Nanobody variants against a PhyH-family dioxygenase

A loop phenylalanine stood out at this site, offering a binder both an aromatic ring to lean against and a backbone to hydrogen-bond with. It belonged to the target, an ectoine hydroxylase-related dioxygenase of the phytanoyl-CoA dioxygenase (PhyH) family.

Target sequence: MTTRTADEPTSTAAEPADQARLDQLADDYRRNGFVLIPGLLTAEEAASYRQTSHDLLARLNRPDDPTWASASEVSMGQATSLKHLHDAQFYDAAYSRLLTDPRFTKVAAAVLGTPNVQLHHTKLFVKPPENGSPFPLHQDHPFFPHTHNRVAAAIFHFDDAPEEKGCVRVIPGSHADGPREHDPTGSFHLPDVPFDDAIPQPAKAGDVLFFSCLTVHGSGVNVSDEARTTWLVQFRDPADPPLTDAHNHSLGQGMMLTGIDPTGRQAAR

Starting nanobody: QLQLVESGGGLVQAGGSMRLSCAASRNIFDDEMGWHRQAPGKQRELVAKIMGALTYYADSVKGRFTISRDNTKNTVYLQMNSLKVEDTAVYYCAAYDPYIKEDYWGQGTQVTVSS

This is the structural model for those sequences.
Amino acid sequence: MTTRTADEPTSTAAEPADQARLDQLADDYRRNGFVLIPGLLTAEEAASYRQTSHDLLARLNRPDDPTWASASEVSMGQATSLKHLHDAQFYDAAYSRLLTDPRFTKVAAAVLGTPNVQLHHTKLFVKPPENGSPFPLHQDHPFFPHTHNRVAAAIFHFDDAPEEKGCVRVIPGSHADGPREHDPTGSFHLPDVPFDDAIPQPAKAGDVLFFSCLTVHGSGVNVSDEARTTWLVQFRDPADPPLTDAHNHSLGQGMMLTGIDPTGRQAAR
Amino acid sequence: QLQLVESGGGLVQAGGSMRLSCAASRNIFDDEMGWHRQAPGKQRELVAKIMGALTYYADSVKGRFTISRDNTKNTVYLQMNSLKVEDTAVYYCAAYDPYIKEDYWGQGTQVTVSS
Repeated sequence: MTTRTADEPTSTAAEPADQARLDQLADDYRRNGFVLIPGLLTAEEAASYRQTSHDLLARLNRPDDPTWASASEVSMGQATSLKHLHDAQFYDAAYSRLLTDPRFTKVAAAVLGTPNVQLHHTKLFVKPPENGSPFPLHQDHPFFPHTHNRVAAAIFHFDDAPEEKGCVRVIPGSHADGPREHDPTGSFHLPDVPFDDAIPQPAKAGDVLFFSCLTVHGSGVNVSDEARTTWLVQFRDPADPPLTDAHNHSLGQGMMLTGIDPTGRQAAR
Repeated sequence: QLQLVESGGGLVQAGGSMRLSCAASRNIFDDEMGWHRQAPGKQRELVAKIMGALTYYADSVKGRFTISRDNTKNTVYLQMNSLKVEDTAVYYCAAYDPYIKEDYWGQGTQVTVSS
């Protein structure tokens, strides 16, 4: 513990305390494989992104989308299946502003342990009320594996996500055992891991959950009478080579969120 | 709605090779893509599937068949090597959207392996 005084340059008086907070978050992330950041967005900001997200999905509700949007149809205000959209940042600038917001990018850099953070992809989700689909337990690693596993996810909560809305669940420390084999029966999932071994991570609108590509996670059913709106941002260390080109053609992949790409411009093209 | 169109089937001699293609009408980044087959008088069975970089093969084809995808063409392939008479079947391309839990199927393409 340093005894350094608070006489550092005056641009912000909170800079040493902010770095200490970021260091603690990084330690928690390394130990547990995840960290929940309360109130990264204000409740008002989260509500605004929620409304923007629902409006966007309603505007893009097309039966035959030949682009990045899934074939899912969206019908707001009715009981519906899970709805999702890739690359929301190409449809509304509000998402681009969030991707480079220092409140997010400083935590992203801290959890990866590098000043250089590059976008892998984004996915917007609405889990509908009363029968919103669960996600089985899995790791992200096998779907877009990287050499050094310096890949992480951030889930931005635009709604409250209590357990009854099917909040994300994680197994603390599960990242430490490395990549696991996934069972192909049905959807790819981890066999022989009871769902109840995963600990619910309830969240308020504005909270952001960060987790490693190796952290075992999933979510339950939304049995509440309200939708759950989340935005998934997958990000990576640009120096960590991917093992495959999965998602290499996402429109957002390769965008620098903070720092630089030390591998050079030709690699990004 | 997702449309799937298979191509590449036909007649091949035992020991030969054949490549099937499945063109999708939209991006398939998040879909679990697969090949199933149905031999005369038998139930449809999973042959291979792929999601992201993760693959699976039925034991009867492991080491002989390879599933792959080209996301820029929204296309999934099945490379079939060392073909056997028992590989004779109609081969179907399938997609599963895990978010809405819906399946989509192609019309099928005939593969006939002669001795």

Residues are numbered sequentially along each chain, not by an antibody scheme. All structures and effects on binding were a prediction model's estimates, presumably reasonable but never measured.

That phenylalanine, target F188, met the nanobody's E32 in CDR1 and K49, M51 and L54 in CDR2. Elsewhere, binder D30 formed a salt bridge with target K123, and binder Y99 in CDR3 lay among target L82, H84, F125 and F135. Each round ranked a variant against the best design so far, called the reference.

In round 1, the CDR2 replacement T55R was predicted to be tolerated, and the starting design remained the reference. Threonine had only grazed target F188, and arginine found no lasting partner, which suggested that this position contributed little.

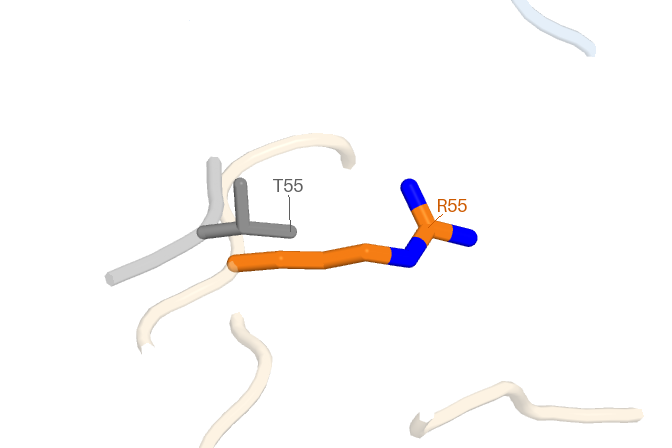
T55R, with no target residue near enough to draw; close-ups show the old side chain in gray, the new one in orange and target residues in blue. These views use one predicted model apiece and draw its polar contacts as dashes; the description keeps to bonds found in a majority of the models.

Round 2 tested Y96D in CDR3, which left predicted affinity about level and was not kept. Tyrosine had brushed target S187, whereas aspartate made no stable contact. The pose shifted: binder D97 gained a hydrogen bond to target H84 and binder I100 reached target L82, while binder A53 left target T244. Gains and losses may have cancelled.

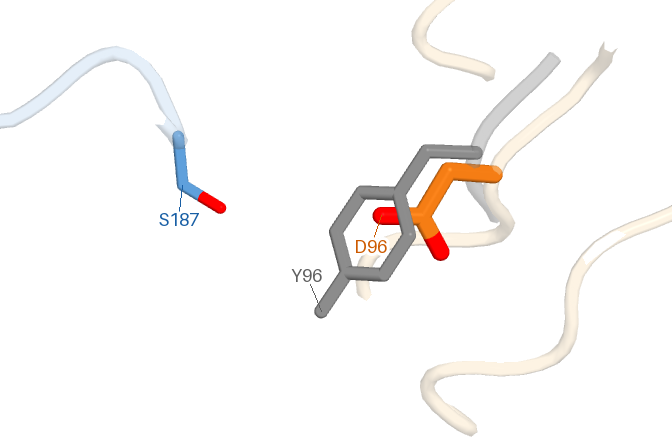
Y96D beside target S187.

In round 3, D30R/Y99W underperformed badly in silico. Binder D30 had paired with target K123 and hydrogen-bonded to target H86, and binder Y99 had also hydrogen-bonded to that lysine. The variant could not be placed with confidence. Arginine probably set like charges together, and tryptophan may have crowded its neighbors, but the two effects could not be separated.

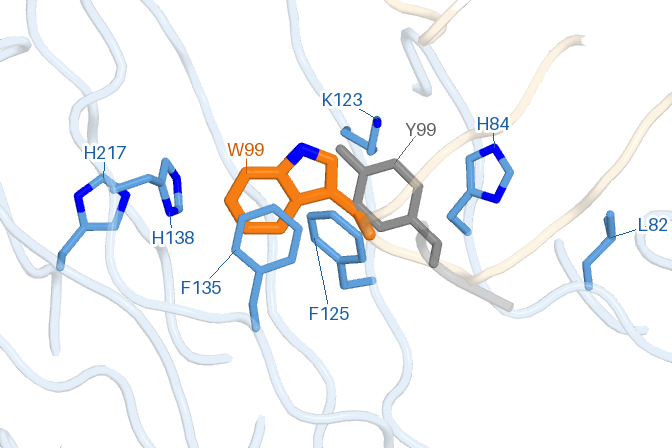
Y99W among target residues including H84, K123, F125 and F135.

Round 4 combined N27V/M51W, and the predicted effect was strongly negative. Binder N27 had hydrogen-bonded to the backbone of target W68, and binder M51 had rested against target F143 and F188. No reliable pose emerged afterward. Valine has no side-chain group for that bond, and tryptophan is much bulkier than methionine, so either could have been responsible.

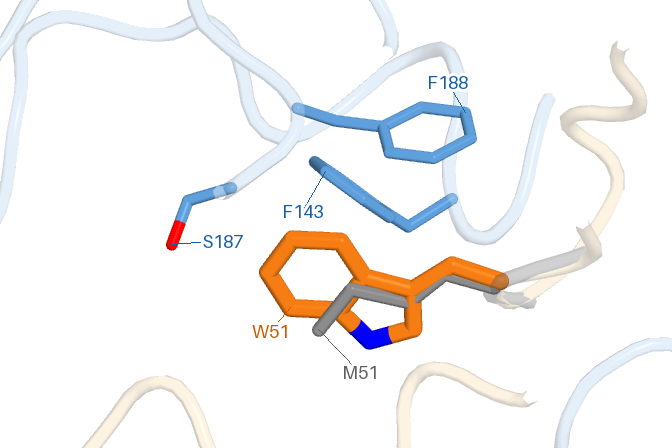
M51W with target F143, S187 and F188.

With L54V in round 5, predicted affinity decreased. The CDR2 leucine had touched target P142, F143 and F188, and with valine the binding geometry became uncertain. Valine is also hydrophobic, but it is shorter and branches nearer the backbone, so it probably could not span this patch.

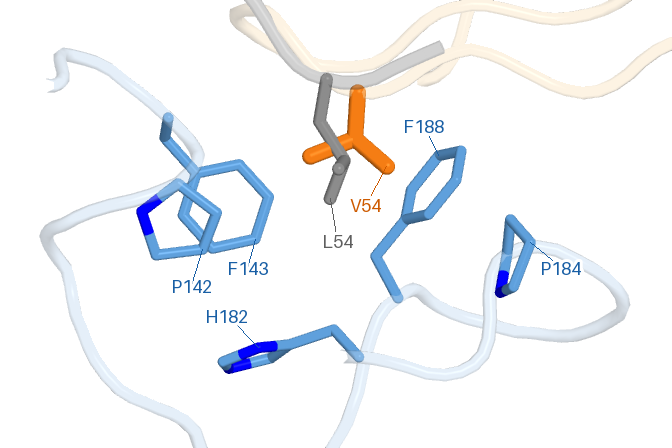
L54V with target P142, F143, H182, P184 and F188.

In round 6, Y56W outperformed the starting design in silico and became the reference. Tyrosine at this CDR2 position had covered target P184 alone, while tryptophan reached target F188 as well. The broader ring plausibly buried more nonpolar surface. Binder L46 also met target P184, binder Y96 settled against target S187, and binder L54 gained a backbone hydrogen bond with target P142.

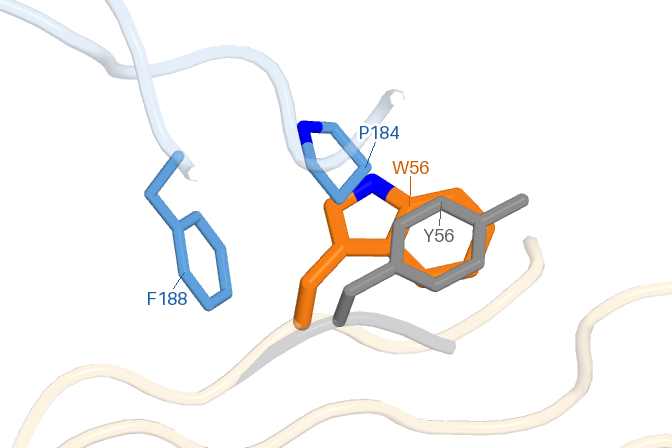
Y56W beside target P184 and F188.

Round 7 tested W56H/Y99F, which was less likely to bind, by the model, and was dropped. Histidine kept target P184 but lost F188, and binder E32 lost its hydrogen bond to that residue's backbone. Binder Y99 had lain against target H84 and F125 in this reference; phenylalanine touched target L82, F125 and F135, with a backbone hydrogen bond to S133. A looser hold on the F188 loop may have outweighed such new contacts, though neither replacement was tested alone.

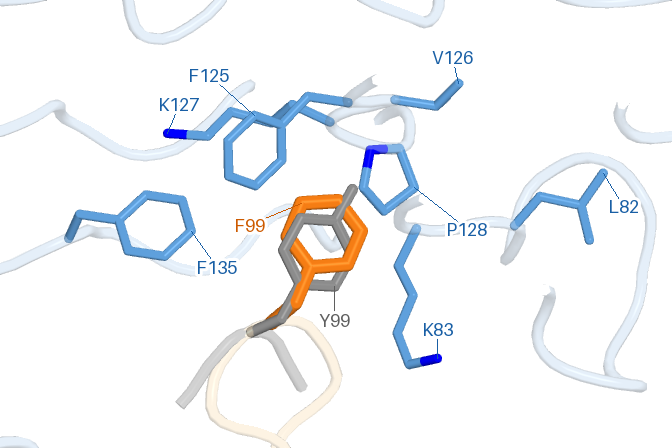
Y99F among target residues including L82, F125 and F135.

In round 8, M51L was predicted to be severely damaging. Methionine had fitted against target F143 and F188, and the leucine variant had no dependable pose. Because the two side chains are similar in size and both nonpolar, this single replacement pointed to shape: a flexible, unbranched chain probably fitted beside the rings where a branched one could not.

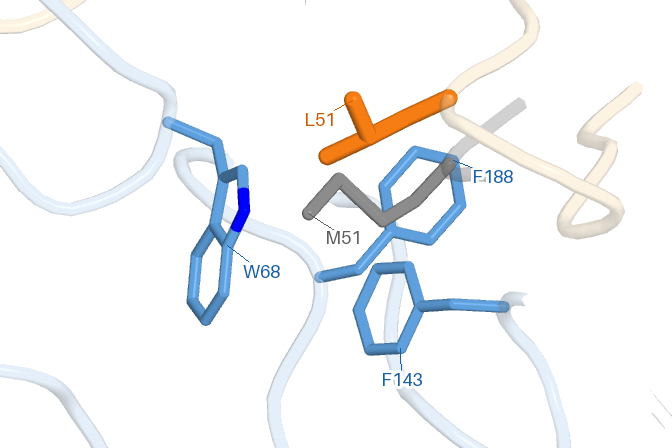
M51L with target W68, F143 and F188.

Round 9 introduced F29I/D31F in CDR1. The predicted effect was positive, and both replacements joined W56 in the reference. Binder position 29 lay against target H86 before and after, and position 31 had no persistent partner in either form, so local contacts did not explain the result. The benefit may have been indirect, since binder D30 now pressed against target K123, binder D97 hydrogen-bonded to target H84, and binder Y99 touched target L82.

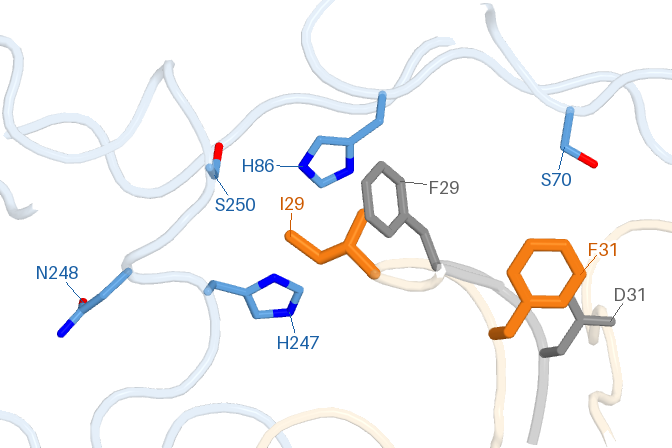
F29I/D31F with target S70, H86, H247, N248 and S250.

For A53K/E102K in round 10, predicted affinity decreased sharply. Binder A53 had sat against target P145 and T244 while making a backbone hydrogen bond with F143, whereas binder E102 had only skimmed target S72. The model found no convincing arrangement for the variant. A long, charged lysine may not have fitted the alanine's place, although the charge reversal at 102 could also have mattered.

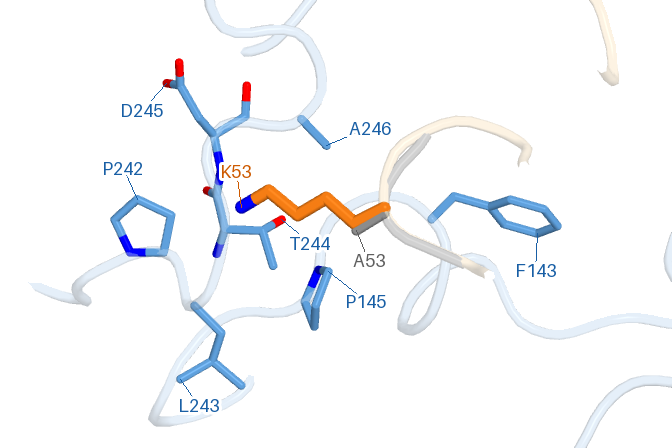
A53K laid onto the earlier design's pose, near target residues including F143, P145 and T244.

In round 11, R26W/Y96H was predicted to be advantageous, and the pair was carried into the reference. Binder R26 had touched target P66, but tryptophan held no consistent contact. Histidine at 96 preserved tyrosine's packing against target G186 and S187 and added a hydrogen bond to the serine. That bond offered a plausible explanation, but the paired change left the credit unassigned.

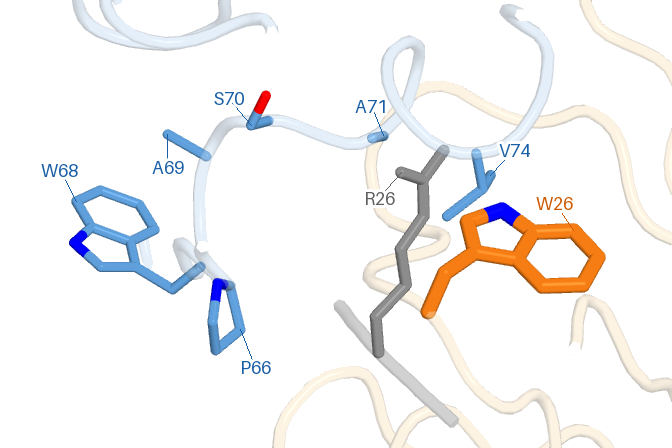
R26W with target residues including P66, W68 and A71.

Round 12 tried N27F/I29L, which was far less likely to bind, by the model. Binder N27 had lightly touched target T67 and W68, and phenylalanine found no stable partner. Leucine at 29 kept target H86 and added H247. Farther away, binder L46, L54 and H96 lost interactions with target P184, P142 and G186, respectively, suggesting that a CDR1 change could unsettle other parts of the interface.

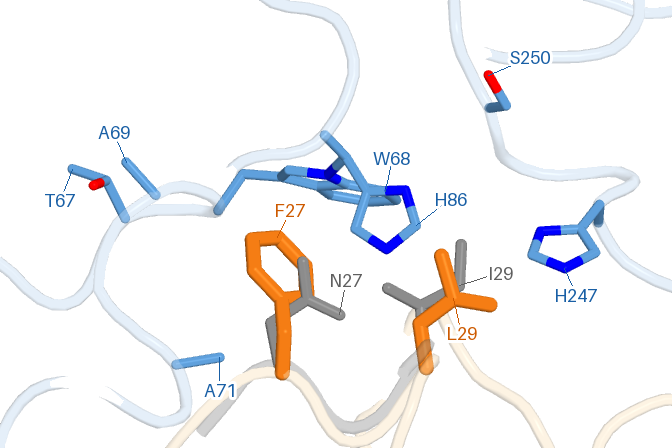
N27F/I29L with target residues including T67, W68, H86 and H247.

The predicted effect of Y99H in round 13 was about neutral, so the reference kept tyrosine. Histidine retained target H84, F125 and F135 but gave up both packing and a hydrogen bond with K123. Contact among the rings therefore seemed to matter more here than the tyrosine hydroxyl did.

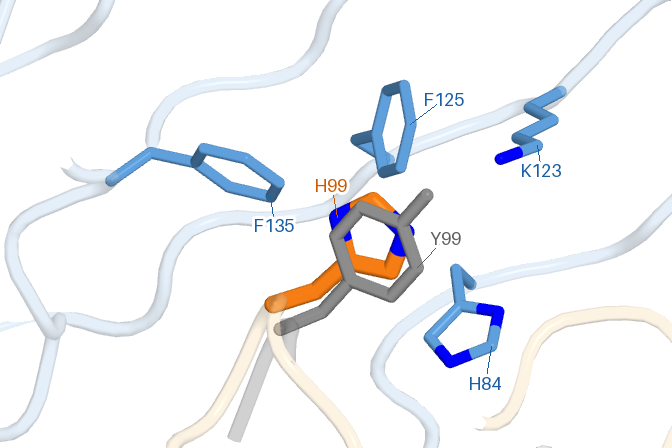
Y99H with target H84, K123, F125 and F135.

In round 14, M51F/H96T underperformed the reference in silico by a wide margin. Phenylalanine still met target F143 and F188, but threonine lost histidine's contacts with target G186 and S187. The pose shifted, separating binder L46 from target P184 and binder P98 from target F135. Since position 96 had earlier tolerated aspartate, the rigid ring at 51 was a reasonable suspect, though it was not isolated.

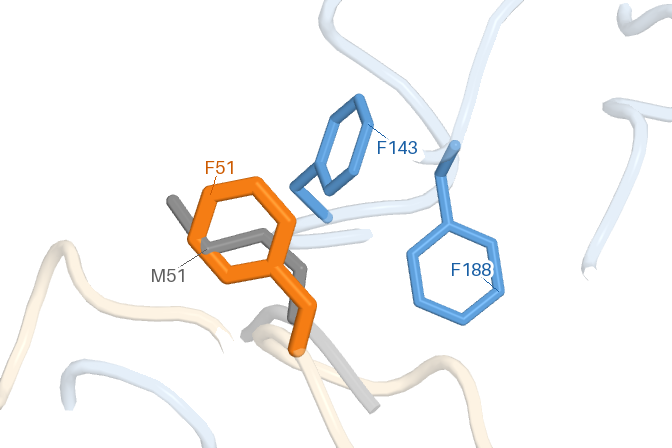
M51F beside target F143 and F188.

The best design overall was the round 11 variant, R26W/F29I/D31F/Y56W/Y96H relative to the start. It far outperformed the starting design in silico, and its interface was predicted with confidence.

Final nanobody: QLQLVESGGGLVQAGGSMRLSCAASWNIIDFEMGWHRQAPGKQRELVAKIMGALTWYADSVKGRFTISRDNTKNTVYLQMNSLKVEDTAVYYCAAHDPYIKEDYWGQGTQVTVSS

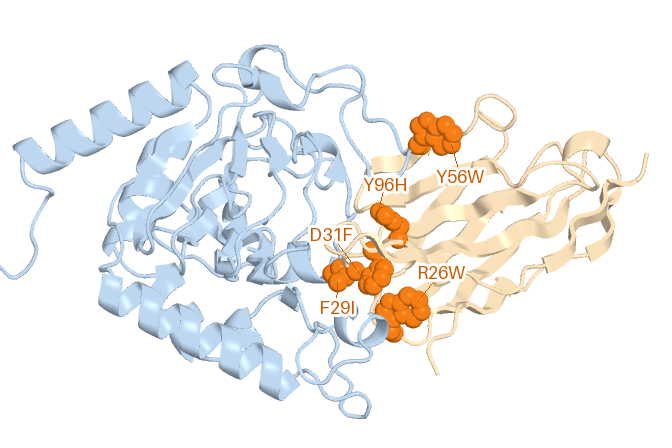
The whole final complex, with the target in pale blue, the binder in pale orange and side chains that differ from the start as orange spheres.

Taken together, the predictions favored a binder that surrounded target F188 and nearby F143 and P184 with well-fitted nonpolar side chains: flexible methionine at 51, leucine at 54 and broad tryptophan at 56. Binder E32, K49 and H96 added hydrogen bonds to the F188 loop, while small A53 paired with the backbone of target F143. Across the site, the favored design kept acidic D30 against target K123 and H86, and an aromatic ring at 99, where tyrosine and histidine served about equally, against target H84, F125 and F135.

The clearest things to avoid, by the model, were leucine at binder position 51 and the shorter valine at 54. Paired replacements argued less firmly against rings at 51, positive charge at 30 or 53, histidine at 56 and hydrophobic residues at 27.